# Mutating a nanobody against a SnoaL-like domain-containing protein

The target was a SnoaL-like domain-containing protein from Alphaproteobacteria: MACRGSRRGCSPPLAGQTTMPIELPTPIAAYVAANARLDVDGMLASFSADAVLRDNGTAFRGHAEIRRLLEEEVVAASAIFTPDSVRHEDGQVVVEGPAHGDFKGSPIRFTYRFTLGNDAIKAVEITA

The starting nanobody, numbered sequentially along its chain, was: QVQLQESGGGLVQPGGSLTLSCAASGYDIRYSGMGWFRQAPGKENEGVAAIRGVYGITTYADSVKGRFTISRDNAKDTVYLRMNSLKPEDTAIYYCASGGYIRLKPSEDYYWGQGTQVTVSS

Folding the sequences together gives this model.
């Protein structure tokens, strides 16, 4: 049945390789889209100027340090994070999913804990 | 307390090979950076090779590319530097270092081992 005013007829998202969309807050969705293109400027644009990224315990403060991480780790490994779940916990947006790329042991499943403010990423904690 | 202990240095003829080991304690090498640095008498400490992050990204100084290989064994908390085709200019004290985001530029913020001597001489 075609999708013409019938919600029962719109079902290809559950068939084949199509994944269901995850609703992500705007700055996180923008980060994910930029990451899919390995676009460092796009990924950075989602972060506030004073943002803190914590990667398995190591902190990167501000755009200059975060850029170095994105270039020297994420782009170097061609790592693309594909969220498959999202939830709210304790005022944070928790996003999980695999990262695929050119690295030994690909894929690796990550948990991103985002703290948002003023429609930007103020902090993120990434753990594997 | 983070502790790093190098081993495997020695005297070798030009063209020879050595493998250095760095055993880490109090430090999870799977997620953090480890690197090898060297200092010859009268010269600045310089980065040789580093391996970092969960992706295991490696970086090498231009002078050692193709001859040296850094690797890690997470089960043994040990990082290795396999050195082939050694030259007299590779003679130095080699230091293992660790840091959350290690680069080939030396930093006082790294944890440093005590060093192991490598001498390449006829």
């Amino acid at each position: 049945m075609a999708c013409r005013g019938s919600r029962r007829g719109c079902s290809p998202p559950l068939a084949g390789q199509t994944t269901m969309p995850i609703e992500l807050p705007t700055p996180i969705a923008a980060y994910v889209a930029a990451n899919a293109r390995l676009d460092v400027d796009g990924m950075l644009a989602s972060f506030s100027a004073d943002a803190v990224l914590r990667d398995n315990g190591t902190a990167f403060r501000g755009h200059a340090e975060i850029r170095r991480l994105l270039e020297e780790e994420v782009v170097a490994a061609s790592a693309i994070f594909t969220p498959d779940s999202v939830r709210h916990e304790d005022g944070q947006v928790v996003v999980e999913g695999p990262a695929h790329g050119d690295f030994k042991g690909s894929p690796i499943r990550f948990t991103y804990r985002f703290t948002l403010g003023n429609d930007a990423i103020k902090a993120v904690e990434i753990t594997a | 307390q983070v502790q790093l202990q190098e081993s495997g240095g020695g005297l070798v003829q030009p063209g020879g090979s050595l493998t250095l080991s760095c055993a880490a304690s109090g430090y999870d090498i799977r997620y953090s950076g480890m690197g090898w640095f060297r200092q010859a008498p009268g010269k600045e400490n310089e980065g040789v090779a580093a391996i970092r992050g969960v992706y295991g990204i490696t970086t090498y100084a231009d002078s050692v590319k193709g001859r040296f290989t850094i690797s890690r064994d997470n089960a043994k908390d040990t990082v290795y530097l396999r050195m082939n085709s050694l030259k007299p200019e590779d003679t130095a004290i080699y230091y293992c270092a660790s840091g959350g985001y290690i680069r080939l530029k030396p930093s006082e913020d790294y944890y440093w081992g005590q060093g192991t001597q490598v001498t390449v001489s006829s």

All structures and outcomes here were computed, and none was checked by experiment.

## 1. Y55F/K105E

In the Y55F/K105E variant, the bond with the target was predicted to be stronger than in the starting design, making it the running best. In CDR2, Phe55 lay against target Glu73, Ala77, Ala79, Phe103 and Phe110, just as the tyrosine had. That largely nonpolar patch may suit a ring without a hydroxyl. CDR3 position 105 made no lasting contact with either charge, although binder Arg103 now rested against target Arg68. Neither mutation could be credited alone.

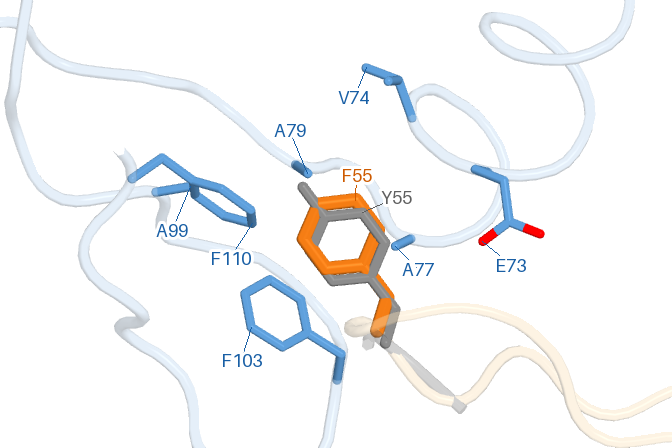
Y55F, with the old side chain gray, the new one orange and target residues blue, including Glu73, Ala79, Phe103 and Phe110. In every panel, a dashed line is a polar contact in that particular model; only those that persist from model to model count as bonds in the text.

## 2. D28T/Y31N/R52L/T58I

Predicted binding under D28T/Y31N/R52L/T58I was improved, and all four mutations were carried forward. In CDR1, Asn31 replaced packing against target Asn56 with a backbone hydrogen bond. In CDR2, Leu52 gave up the salt bridge to target Glu73, while binder positions 28 and 58 stayed off the interface. Elsewhere, binder Tyr101 gained packing and a backbone hydrogen bond with target Thr58, and binder Glu105 paired with target Arg68. These gains may have outweighed the lost bridge.

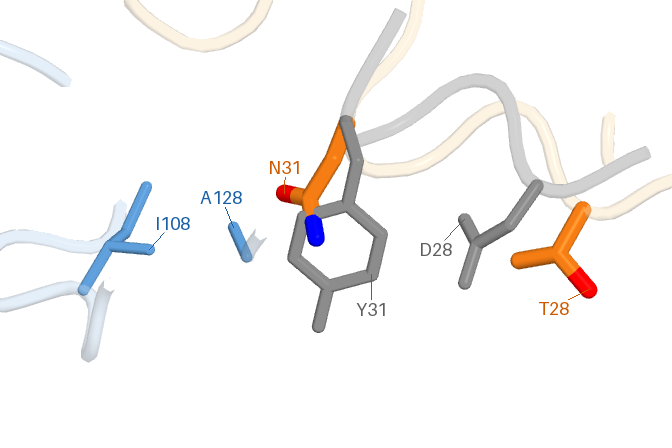
Y31N and D28T with target Ile108 and Ala128, the old binder superposed on the new pose.

## 3. G53N

The G53N variant was expected to bind far more weakly than the running best and was dropped. Gly53 in CDR2 had made a backbone hydrogen bond to target Glu73, whereas the asparagine variant could not be placed reliably. The loop probably needs glycine's small size or backbone freedom here.

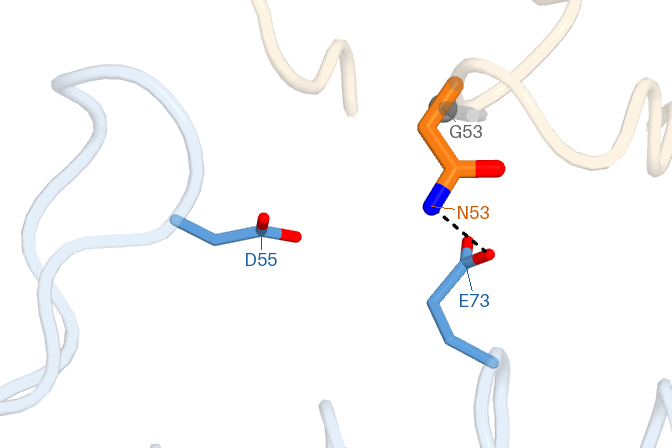
G53N with target Asp55 and Glu73.

## 4. S32K/I57V/I102V

My read on the prediction for S32K/I57V/I102V was probably no real difference in affinity, so the running best stood. CDR1 position 32 still only grazed target Asn56, and CDR3 position 102 remained out of steady contact. In CDR2, Val57 kept the isoleucine's packing against target Ala76 and Ala77 and added Glu73. Binder Phe55 picked up target Val74 and a backbone hydrogen bond to Glu73, but the extra contacts brought no evident benefit.

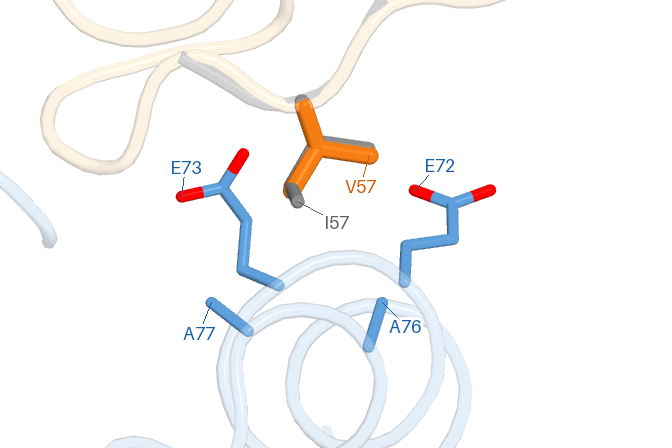
I57V with target Glu72, Glu73, Ala76 and Ala77.

## 5. L52R

The L52R variant's affinity was estimated to be higher than that of the running best, and the reversion was kept. Leucine had only brushed target Glu72 and Glu73. Arginine restored the salt bridge to Glu73 and hydrogen-bonded to the Glu72 backbone, as suits a long cation beside an acidic helix. Binder Tyr101 also gained a hydrogen bond to Glu73, and binder Ile57 shifted from target Ala76 and Ala77 onto Glu73. Candidate 2 had therefore probably advanced despite its leucine.

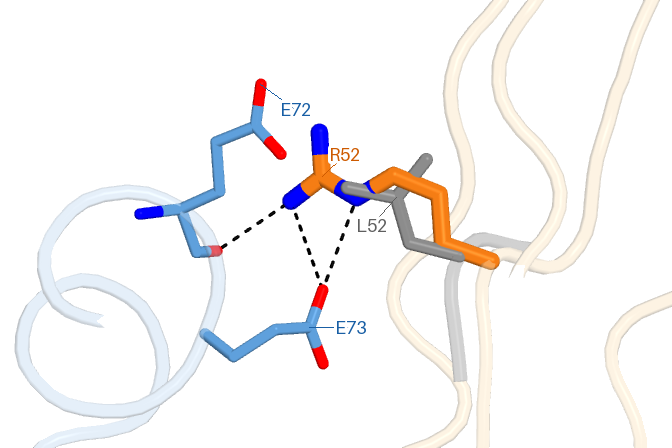
L52R with target Glu72 and Glu73.

## 6. R103V

In the R103V variant, the modelled bond with the target was far weaker than in the running best, so arginine stayed. In CDR3, Arg103 had formed a salt bridge with target Glu72 while lying against target Arg68, despite their like charges. Valine held neither. Binder Arg52 gained a bridge to Glu72, apparently too little compensation, and binder Asn31 lost its hydrogen bond to target Asn56.

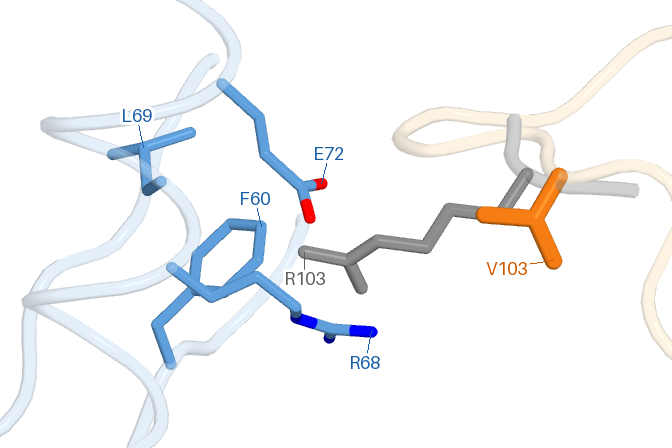
R103V with target Phe60, Arg68, Leu69 and Glu72.

## 7. I57T

Computed binding under I57T was severely impaired, and the candidate was set aside. Binder Thr57 hydrogen-bonded to target Glu73, where isoleucine had simply packed, and the salt bridge from binder Arg52 to that glutamate disappeared. The new hydroxyl may have competed for the carboxylate, displacing a more valuable interaction.

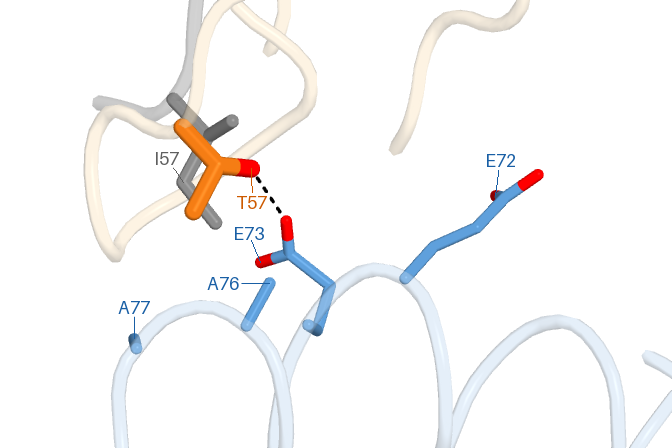
I57T with target Glu72, Glu73, Ala76 and Ala77.

## 8. N31T/F55Q/E105Q

The N31T/F55Q/E105Q variant was predicted to bind much more weakly than the running best and was discarded. It gave no trustworthy arrangement of the complex. Previously, binder Asn31 had hydrogen-bonded to target Asn56, Glu105 had paired with target Arg68, and Phe55 had covered the patch around target Phe103 and Phe110. I suspect the polar glutamine on that greasy surface, although its effect was not isolated.

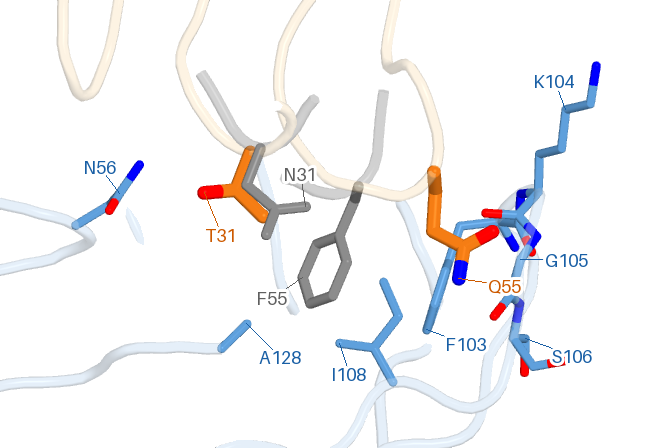
F55Q and N31T superposed on the earlier design's pose, with target residues including Asn56, Phe103, Ile108 and Ala128.

## 9. N31Y/I57G/G99R

I read the prediction for N31Y/I57G/G99R as a probable gain in affinity, and this candidate became the running best. Binder Tyr31 kept the backbone hydrogen bond to target Asn56 and added packing against Ile108 and Ala128, a nonpolar surface suited to its ring. Gly57 let go of target Glu73, Arg99 in CDR3 merely skimmed target Thr58, and binder Phe55 lost target Ala77. The tyrosine's packing is a plausible explanation, but the mutations were only tested together.

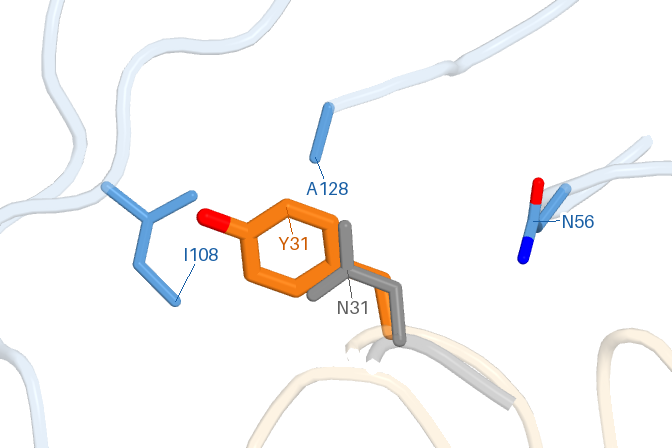
N31Y with target Asn56, Ile108 and Ala128.

## 10. S32T/R103K

The S32T/R103K variant's affinity was estimated to be lower than that of the running best, and neither mutation was kept. Thr32 lost a marginal touch on target Asn56. Lys103, though still positive, held neither target Glu72 nor Arg68, and binder Phe55 regaining target Ala77 did not make up the difference. Charge alone seemed insufficient at position 103, perhaps because arginine's flat guanidinium can both stack and bridge.

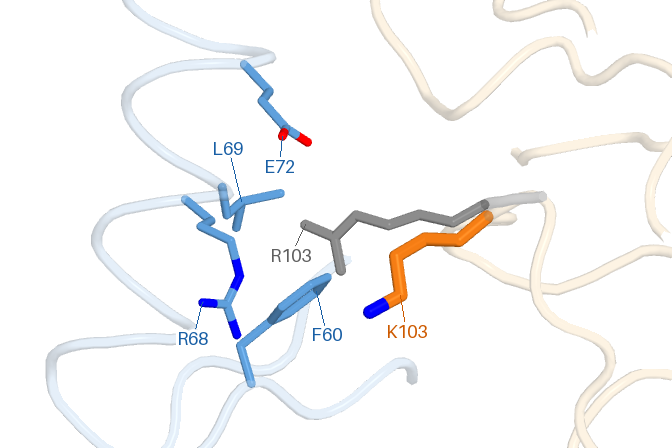
R103K with target Phe60, Arg68, Leu69 and Glu72.

## 11. R52Y/Y101W/R103E

In the R52Y/Y101W/R103E variant, the predicted bond with the target was far weaker, leaving the running best unchanged. No convincing binding mode emerged. The mutations removed the arginines that paired with target Glu72 and Glu73 and brought an acid toward that acidic surface. They also enlarged CDR3 residue 101, which had fitted against target Thr58, Phe60, Leu69 and Glu73. Any of these changes could have been responsible.

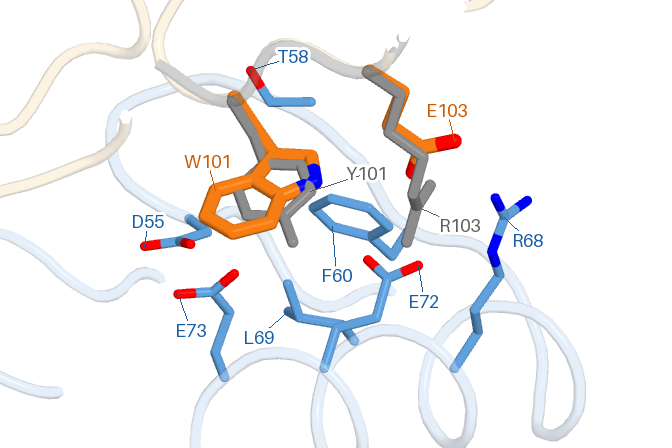
Y101W and R103E superposed on the earlier design's pose, with target residues including Phe60, Arg68, Glu72 and Glu73.

## 12. Y101G

Modelled binding under Y101G was greatly impaired, so tyrosine was retained. Binder Gly101 preserved the backbone hydrogen bond to target Thr58. Gone were the ring's packing against target Thr58, Phe60, Leu69 and Glu73 and the hydrogen bonds to Glu72 and Glu73. This pointed to the side chain as an anchor, with a ring for the nonpolar surface and a hydroxyl for the neighboring acids.

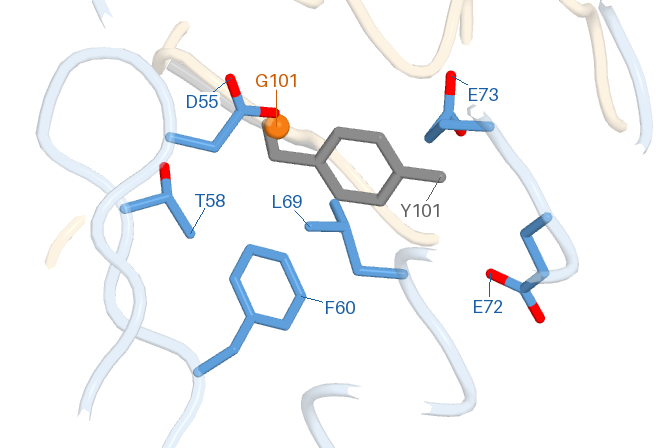
Y101G with target Asp55, Thr58, Phe60, Leu69, Glu72 and Glu73.

## 13. G100Q/R103N

The G100Q/R103N variant was expected to show far weaker binding than the running best and went no further. Its position on the target was uncertain. Gly100 in CDR3 had made a backbone hydrogen bond to target Thr58, a close approach that glutamine might obstruct. However, losing binder Arg103 and its bridge to target Glu72 could have been enough on its own.

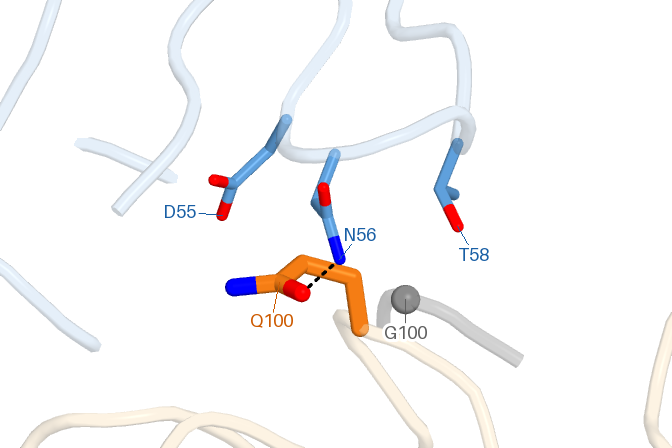
G100Q with target Asp55, Asn56 and Thr58.

## 14. G53S/G57A/R99G/E105K

For G53S/G57A/R99G/E105K, my read on the prediction was probably a large loss in affinity, and the running best held. The complex could not be modelled with confidence. The earlier contacts explained little, since binder Gly53, Gly57 and Glu105 had no stable partner by then and Arg99 only grazed target Thr58. Replacing the glycines may have distorted CDR2, which would fit the G53N result.

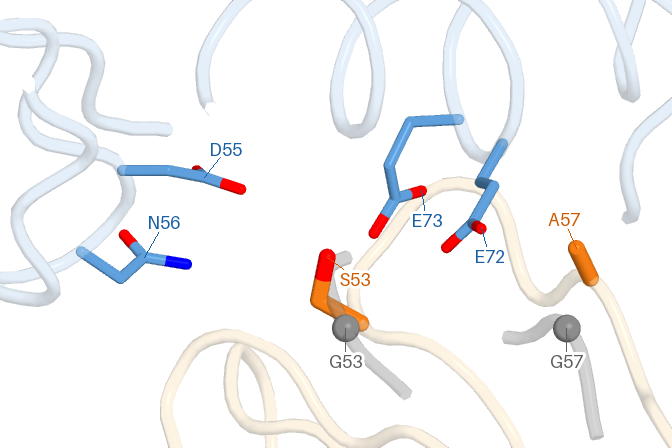
G53S and G57A with target Asp55, Asn56, Glu72 and Glu73.

## 15. S32N/V54I

The S32N/V54I variant's affinity was estimated to fall below that of the running best, and it was not adopted. Asn32 gained a hydrogen bond to target Asn56, and Ile54 in CDR2 reached target Ile108 as well as the valine's partner, Phe110. Meanwhile, binder Tyr31 lost its packing against Ile108. The larger isoleucine may have crowded it out, though the change next door at position 32 could also have moved it.

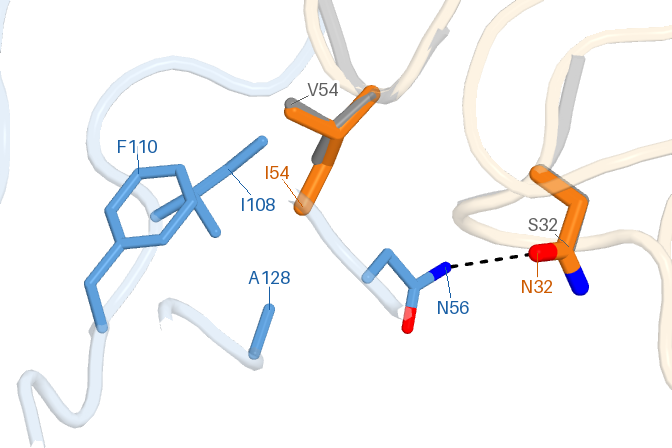
V54I and S32N with target Asn56, Ile108, Phe110 and Ala128.

## The final design

Candidate 9 was the overall best, with a confidently modelled interface and far better predicted binding than the start. Positions 31 and 52 had returned to their original residues, leaving D28T/Y55F/I57G/T58I/G99R/K105E as the net change.

Its sequence was: QVQLQESGGGLVQPGGSLTLSCAASGYTIRYSGMGWFRQAPGKENEGVAAIRGVFGGITYADSVKGRFTISRDNAKDTVYLRMNSLKPEDTAIYYCASRGYIRLEPSEDYYWGQGTQVTVSS

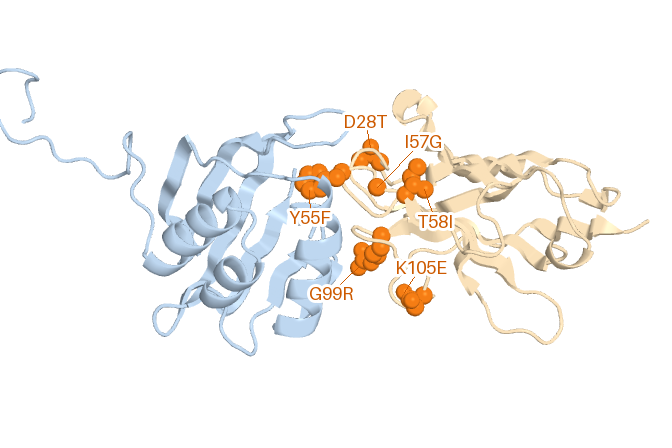
The whole final complex, with the target pale blue, the binder pale orange and side chains that differ from the start as orange spheres.

## What this target wants from a binder

The predictions favored a binder built around the target's helical Glu72 and Glu73. Binder Arg52 paired with Glu73 and binder Arg103 with Glu72, while Tyr101 hydrogen-bonded to both and laid its ring against target Phe60 and Leu69. Single mutations supported each of these choices.

Nonpolar side chains were favored on the adjoining surface, with binder Phe55 against target Ala79, Phe103 and Phe110, Val54 against target Phe110, and Tyr31 against target Ile108 and Ala128. That evidence came from combined mutations and was less certain. Glycine was preferred at binder position 53, and possibly at 100, where the backbone met target Thr58.

The predictions argued against replacing binder Arg103, probably even with lysine, against stripping the side chain from Tyr101, and against threonine at 57, although isoleucine, valine and glycine were accommodated there. More tentatively, they disfavored glutamine at 55 and extra bulk at 54. An added hydrogen bond was no assurance of better predicted binding when an existing salt bridge or packing contact was lost along with it.